# Tuning a nanobody against a helix-and-loop surface of lysyl-tRNA synthetase

The nanobody covered a patch of a class 2 lysyl-tRNA synthetase from Ectothiorhodospira (the sequence may be only one domain of it). There, a loop bearing arginines, a methionine and a tryptophan lay beside helices that mixed charged and hydrophobic side chains. All structures and outcomes here came from computation, not from laboratory measurement.

Target sequence: MDKSRLYRHAKELRQQSTDAENLLWYHLRGRRMWGLKFRRQKVIGPYIVDFVCIEAGLIIEADGGQHADRCLRDSERSAFLEQRGFEVLRFWNHEILLETECVLRQIWEVLDRRG

Starting nanobody: QVQLVESGGGLVQAGGSLRLSCAASGFTVSSYLMAWYRQAPGKEREWVAAIGPSGGSTKYADSVKGRFTISRDNAKNTVYLQMNSLKPEDTAVYYCYVIPLLDYWGQGTQVTVSA

Modelled complex:
Amino acid sequence: MDKSRLYRHAKELRQQSTDAENLLWYHLRGRRMWGLKFRRQKVIGPYIVDFVCIEAGLIIEADGGQHADRCLRDSERSAFLEQRGFEVLRFWNHEILLETECVLRQIWEVLDRRG
Amino acid sequence: QVQLVESGGGLVQAGGSLRLSCAASGFTVSSYLMAWYRQAPGKEREWVAAIGPSGGSTKYADSVKGRFTISRDNAKNTVYLQMNSLKPEDTAVYYCYVIPLLDYWGQGTQVTVSA
């Protein structure tokens, strides 16, 4: 594989991840979801989570990585967070960017149930 | 294009009532999470109440619970905030908001509660 194409692909994937996180944060910030406060890049135990609402016990994670290379670590991470009362929602970056309204409706519905 | 127009504010004595209206165009209010916010001079904007899509919940900030009621009239595509037992602390500019459709705040409607 041409190294220039690999580097360009990696740059594009990093940009999509940044764009997806910023779009999701735009909709979560300022108590926009049911008046609930979200924090980003918050430390919980040994983990840094993308977004968390402590009041509702909801963690939201944007993911652009390969599923197989993180499967076991994701299971341990989820078990730790769930033991502490958090529900974890995971969305692919392309879902956030291309199906934004559907992603946000799922978040509203979970928060309605939990908060 | 999405638009929200707040109205119904005014000057009222403590213990009185007002009903605020949020007339919407460009979308159907019953399909989205709608909310009221308020901002008093020199303070940060605070969430007041929200109403979910059809079949969803209503939720209120503790400071207004039992006194305020959020509702909607689908035929008029309008969300309301009925404010009873008003207190001087309720004095603020009131804004309505729709998730995920707006990225700015309008002018709002002024509510002034005199002692």

Numbering runs sequentially along each chain and follows no antibody scheme. Each trial mutated the incumbent, meaning the best nanobody so far, and was compared with it.

## Trial 1: Positions 59 and 100

Mutating lysine 59 to arginine in CDR2 and proline 100 to arginine in CDR3 was predicted to strengthen binding greatly. Lys59 had rested against target Trp34 and formed a salt bridge with Asp112. Arg59 bridged to target Glu55 instead, hydrogen-bonded to the Trp34 backbone and lay against Trp34 and Leu36. Arginine's broad guanidinium group suits such multiple partnerships.

Pro100 had leaned on target Leu104, whereas Arg100 made a backbone hydrogen bond to target His27 and a salt bridge to Glu101. Both mutations added polar interactions, so neither could take sole credit. Both were carried forward.

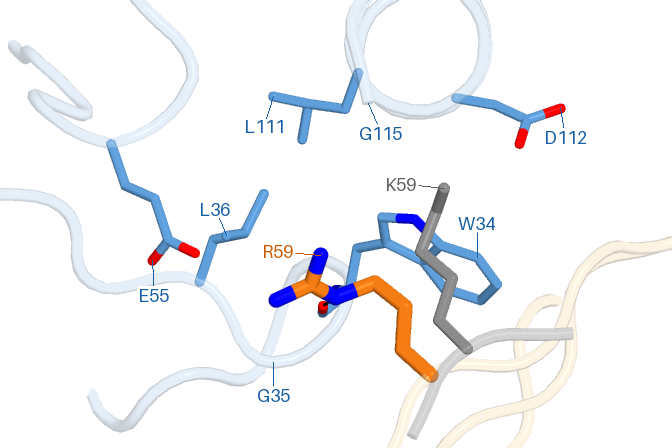
Lysine 59 to arginine near target Trp34, Leu36, Glu55 and Asp112, with the old side chain gray, the new one orange and target residues blue. These views use one predicted model apiece and draw its polar contacts as dashes; the text goes by what most predictions agree on, which may be fewer bonds.

## Trial 2: Positions 57 and 59

Serine 57 to glutamate, with arginine 59 to tyrosine, was predicted to weaken binding severely. The variant could not be placed reliably on the target. In the incumbent, Ser57 touched target Trp34 and hydrogen-bonded to Asp112. Glutamate would put a negative charge beside that aspartate, while tyrosine could not replace the salt bridge to target Glu55. Either might have been responsible, and both were dropped.

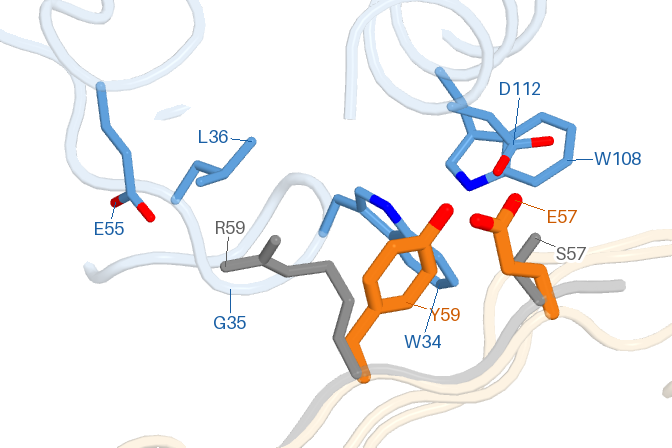
Serine 57 to glutamate and arginine 59 to tyrosine, laid onto the incumbent's pose near target Trp34, Glu55 and Asp112.

## Trial 3: Positions 32 and 51

Predicted binding weakened with tyrosine 32 to phenylalanine in CDR1 and isoleucine 51 to proline in CDR2. Phe32 still lay against target Glu101 but lacked the hydroxyl that had hydrogen-bonded to it. Ile51 had only grazed target Trp34, and Pro51 gained a backbone hydrogen bond there.

Elsewhere, the binder gained backbone bonds to target Arg105, but framework Tyr37 lost its hydrogen bonds to the backbone of target Gly30 and Arg31. The nanobody may have shifted away from that part of the loop. The incumbent stayed.

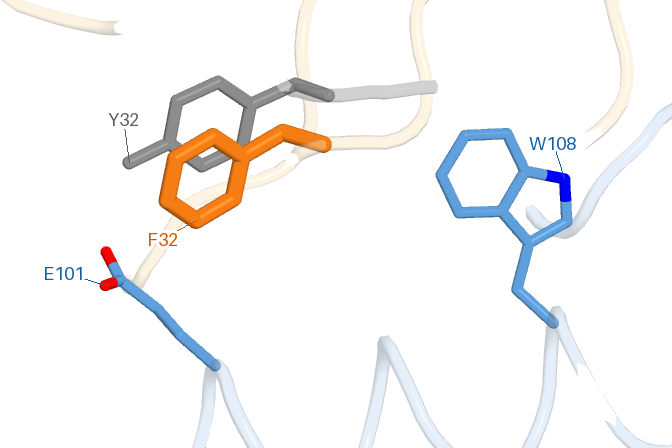
Tyrosine 32 to phenylalanine beside target Glu101 and Trp108.

## Trial 4: Positions 52 and 99

Glycine 52 to arginine and isoleucine 99 to arginine together were predicted to weaken binding sharply, and were rejected. No dependable model of the complex emerged. Gly52 had sat at the edge of target Trp34 and Trp108, perhaps with little room for a side chain. Ile99 had made a hydrophobic contact with target Leu104, a poor partner for a charged group.

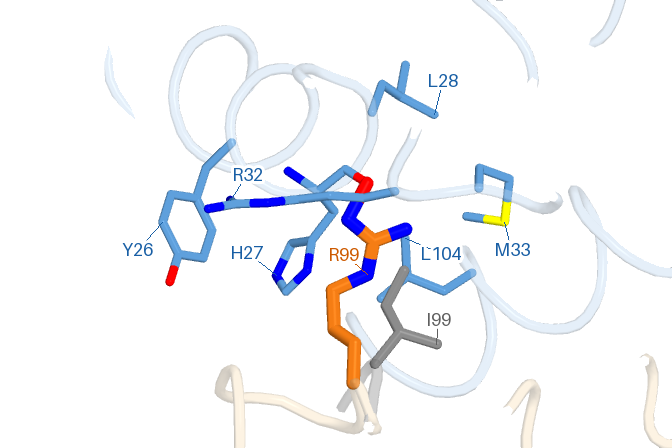
Isoleucine 99 to arginine among target His27, Arg32, Met33 and Leu104.

## Trial 5: Positions 32 and 58

Tyrosine 32 to leucine, paired with threonine 58 to isoleucine in CDR2, brought a large predicted weakening of binding. Leu32 kept no lasting contact with the target, giving up both the hydrogen bond and the close fit against Glu101. Position 58 merely brushed target Trp34 before and after. Binder Leu101 also lost its backbone bond to target His27. The shorter side chain at 32 looked the likelier cause, although it was not tested alone. Neither mutation was kept.

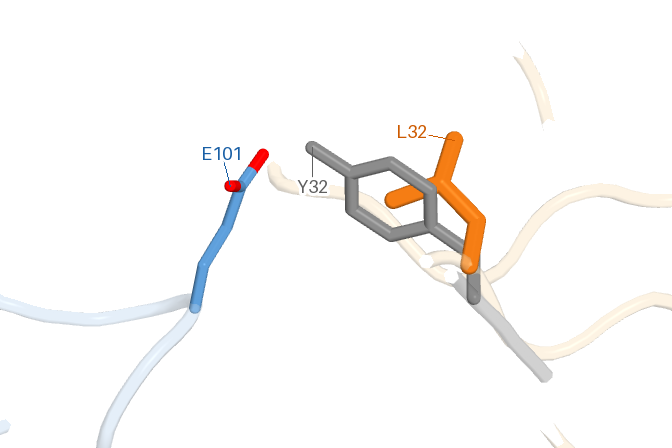
Tyrosine 32 to leucine next to target Glu101.

## Trial 6: Position 59

On its own, arginine 59 to phenylalanine was predicted to weaken binding drastically. The binding mode became uncertain, and the incumbent stood. A phenyl ring could in principle lie against target Trp34 and Leu36, but could neither pair with Glu55 nor donate a hydrogen bond to the Trp34 backbone. Since the starting lysine had also found an acidic partner, positive charge appeared to matter here.

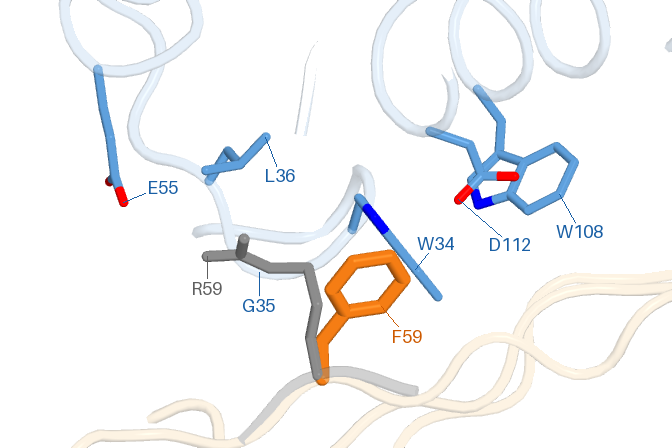
Arginine 59 to phenylalanine, laid onto the incumbent's pose beside target Trp34, Leu36 and Glu55.

## Trial 7: Positions 53 and 103

With proline 53 to asparagine in CDR2 and aspartate 103 to histidine in CDR3, binding was predicted to weaken greatly. Modelling found no convincing arrangement of the two proteins. Pro53 had nestled against target Arg105 and Trp108, and Asp103 had touched target Tyr26 and formed a salt bridge with Arg32. Removing both a rigid nonpolar ring and a complementary charge plausibly disturbed separate parts of the interface. The pair was discarded.

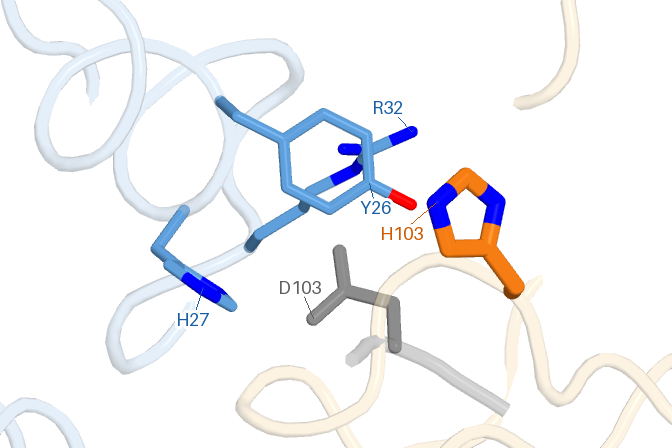
Aspartate 103 to histidine, laid onto the incumbent's pose near target Tyr26, His27 and Arg32.

## Trial 8: Position 57

Serine 57 to proline was predicted to weaken binding markedly and was not retained. The nanobody no longer docked with any certainty. Proline has no hydroxyl to offer target Asp112, and its constrained backbone may have distorted CDR2 beside target Trp34. Like glutamate earlier, it lacked serine's combination of small size and a hydrogen-bond donor.

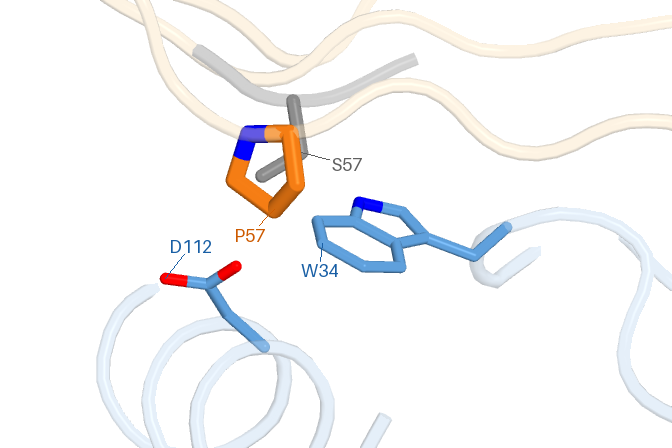
Serine 57 to proline between target Trp34 and Asp112.

## Trial 9: Positions 53 and 59

A large weakening of binding was predicted for proline 53 to aspartate with arginine 59 to isoleucine. Again the variant had no trustworthy placement. Aspartate might have paired with target Arg105, but it also brought charge to the face of Trp108. Isoleucine, like tyrosine and phenylalanine, offered no counter-charge to target Glu55. That loss could have sufficed, so little was learned about position 53. The incumbent remained.

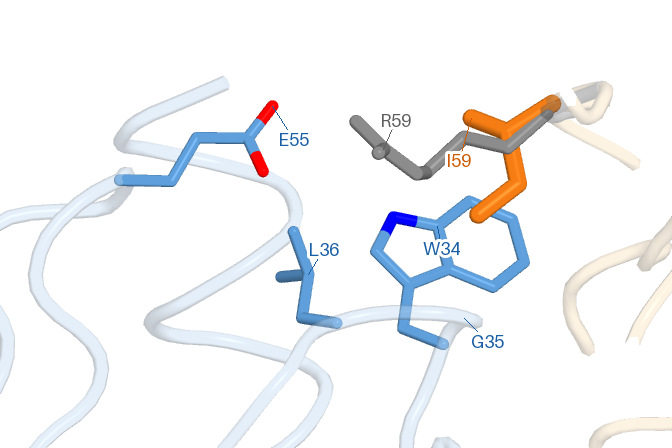
Arginine 59 to isoleucine, laid onto the incumbent's pose near target Trp34, Leu36 and Glu55.

## Trial 10: Positions 53 and 97

Proline 53 to tryptophan, together with tyrosine 97 to glutamate in CDR3, was predicted to weaken binding heavily. The complex could not be modelled with confidence. Tryptophan may have been too bulky for proline's place against target Arg105 and Trp108, and glutamate removed the ring that had lain against target Arg32. Both were set aside.

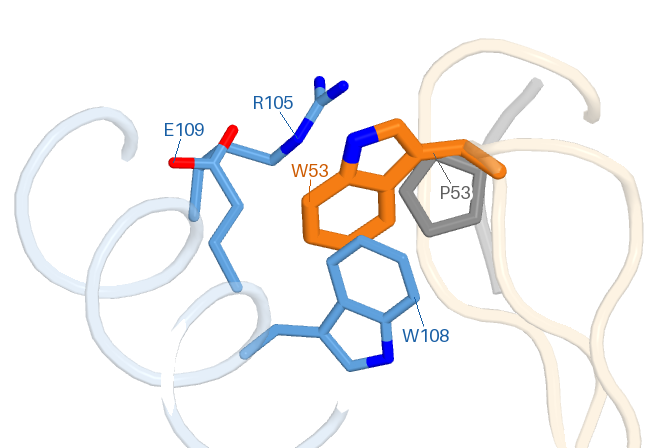
Proline 53 to tryptophan, laid onto the incumbent's pose beside target Arg105, Trp108 and Glu109.

## Trial 11: Position 102

Leucine 102 to glutamine in CDR3 left predicted binding essentially unchanged. Either side chain only skimmed target His27, which probably explained why polarity mattered so little. Neighbouring binder Asp103 gained a backbone hydrogen bond to target Tyr26 without evident benefit, and leucine stayed.

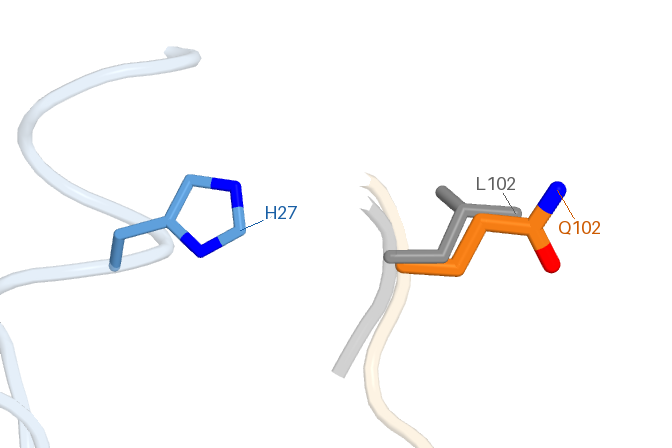
Leucine 102 to glutamine near target His27.

## Trial 12: Positions 54 and 99

Serine 54 to glycine in CDR2 and isoleucine 99 to leucine were jointly predicted to strengthen binding. Position 54 had no persistent target contact in either form. Ile99 had touched target Leu104, whereas Leu99 settled against target His27, Arg32 and Met33. Leucine branches farther from the backbone, which may have let it fill this hollow better, though glycine could also have eased the CDR2 turn. The double mutant became the incumbent.

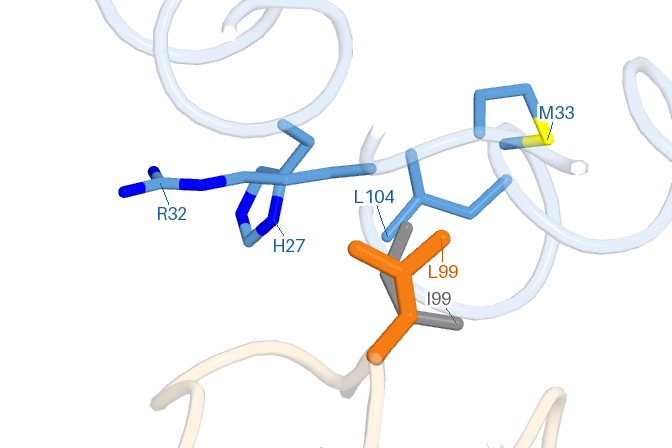
Isoleucine 99 to leucine among target His27, Arg32, Met33 and Leu104.

## Trial 13: Positions 33 and 99

Changing leucine 33 to asparagine in CDR1 and leucine 99 to threonine was predicted to weaken binding substantially. No credible bound structure resulted. Binder Leu33 had fitted against target Met33, Trp34 and Trp108, and Leu99 had touched the same methionine. Polar replacements presumably covered this hydrophobic centre poorly, so both leucines stayed.

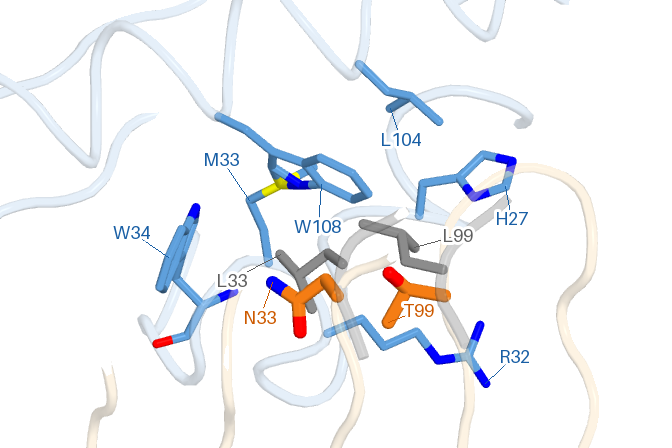
Leucine 33 to asparagine and leucine 99 to threonine around target Arg32, Met33, Trp34 and Trp108.

## Trial 14: Positions 32 and 33

Tyrosine 32 to tryptophan plus leucine 33 to phenylalanine was predicted to weaken binding by a wide margin. Trp32 left target Glu101 and lay against Leu104 and Arg105, while binder Pro53 lost touch with that arginine. Phe33 retained leucine's partners, target Met33, Trp34 and Trp108. The added bulk may have crowded the interface, but the contacts did not fully explain so large a loss. The incumbent held.

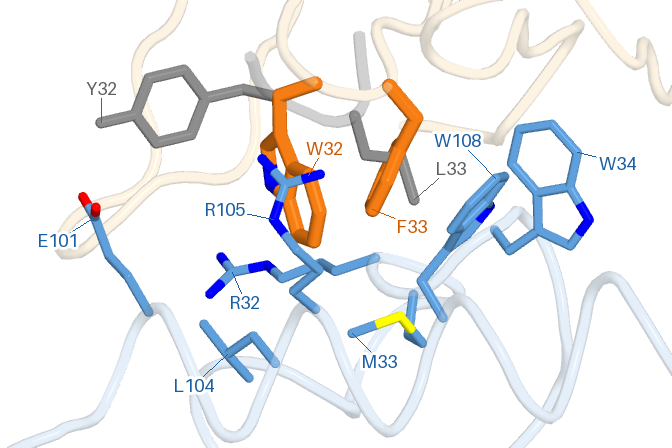
Tyrosine 32 to tryptophan and leucine 33 to phenylalanine near target Met33, Trp34, Glu101, Arg105 and Trp108.

## Trial 15: Position 101

Leucine 101 to alanine in CDR3 was predicted to strengthen binding and was adopted. Alanine preserved the backbone hydrogen bonds to target His27 and Glu101, and still touched target Thr100 and Glu101, so the longer side chain seemed dispensable.

The contacts did not explain the gain. Indeed, binder Tyr32 and Arg100 lost their hydrogen bond and salt bridge, respectively, to target Glu101, and binder Leu33 parted from Trp108. Those interactions were apparently not essential.

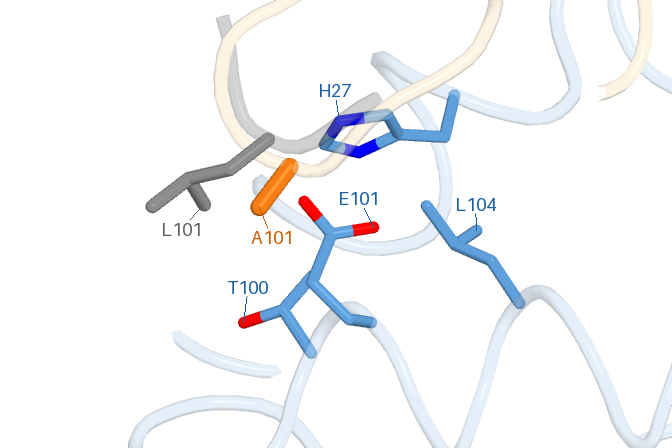
Leucine 101 to alanine beside target His27, Thr100, Glu101 and Leu104.

## Trial 16: Position 97

Tyrosine 97 to glutamate, this time alone, was predicted to weaken binding greatly. Despite its complementary charge, Glu97 scarcely reached target Arg32, against which the tyrosine had rested. Binder Tyr37 also lost its bonds to the backbone of target Gly30 and Arg31, and binder Leu33 slipped off Met33 toward Trp108. The ring probably helped seat the whole target loop, and the returning salt bridge from binder Arg100 to target Glu101 did not compensate. Tyrosine stayed.

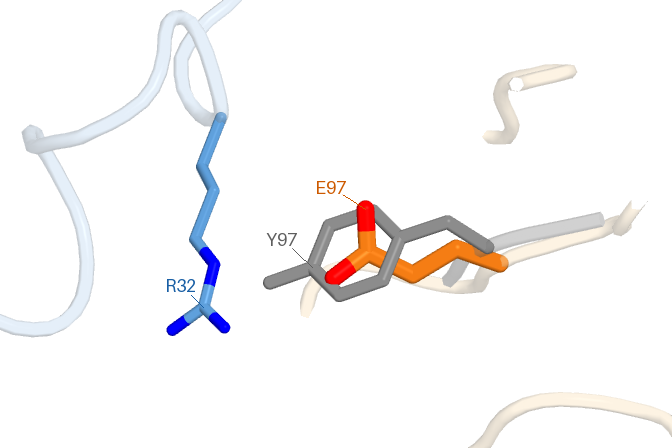
Tyrosine 97 to glutamate next to target Arg32.

## The resulting design

The overall best design came from trial 15. It carried serine 54 to glycine, lysine 59 to arginine, isoleucine 99 to leucine, proline 100 to arginine and leucine 101 to alanine. Its interface was modelled with confidence, and it was predicted to bind far more strongly than the starting nanobody.

Final sequence: QVQLVESGGGLVQAGGSLRLSCAASGFTVSSYLMAWYRQAPGKEREWVAAIGPGGGSTRYADSVKGRFTISRDNAKNTVYLQMNSLKPEDTAVYYCYVLRALDYWGQGTQVTVSA

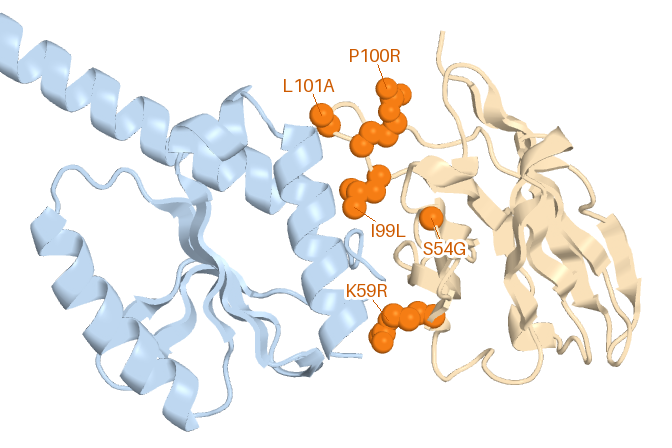
The final complex, with the target pale blue, the binder pale orange and side chains that differ from the start shown as orange spheres.

## What this target wanted from a binder

The predictions favored a close grip on the target loop from Gly30 to Leu36. On the binder, that meant arginine at 59 to reach target Trp34 and Glu55, a small hydrogen-bond donor at 57 for Asp112, and an aromatic ring at 97 against Arg32. Leucines at 33 and 99 covered target Met33, while framework Tyr37 and Trp47 held the loop in the final model.

Along the helices, they favored compact proline at 53 against target Trp108, and arginine at 100 and alanine at 101, both bonding through their backbones to target His27. Tyr32 and Asp103 of the binder were best left alone, although they, like 33, 53, 99 and 100, were only ever changed alongside another position. Position 102 tolerated a polar swap.

The clearest things to avoid were an uncharged residue at 59, proline at 57 and glutamate at 97. Paired mutations also argued against polar or oversized side chains in the hydrophobic centre.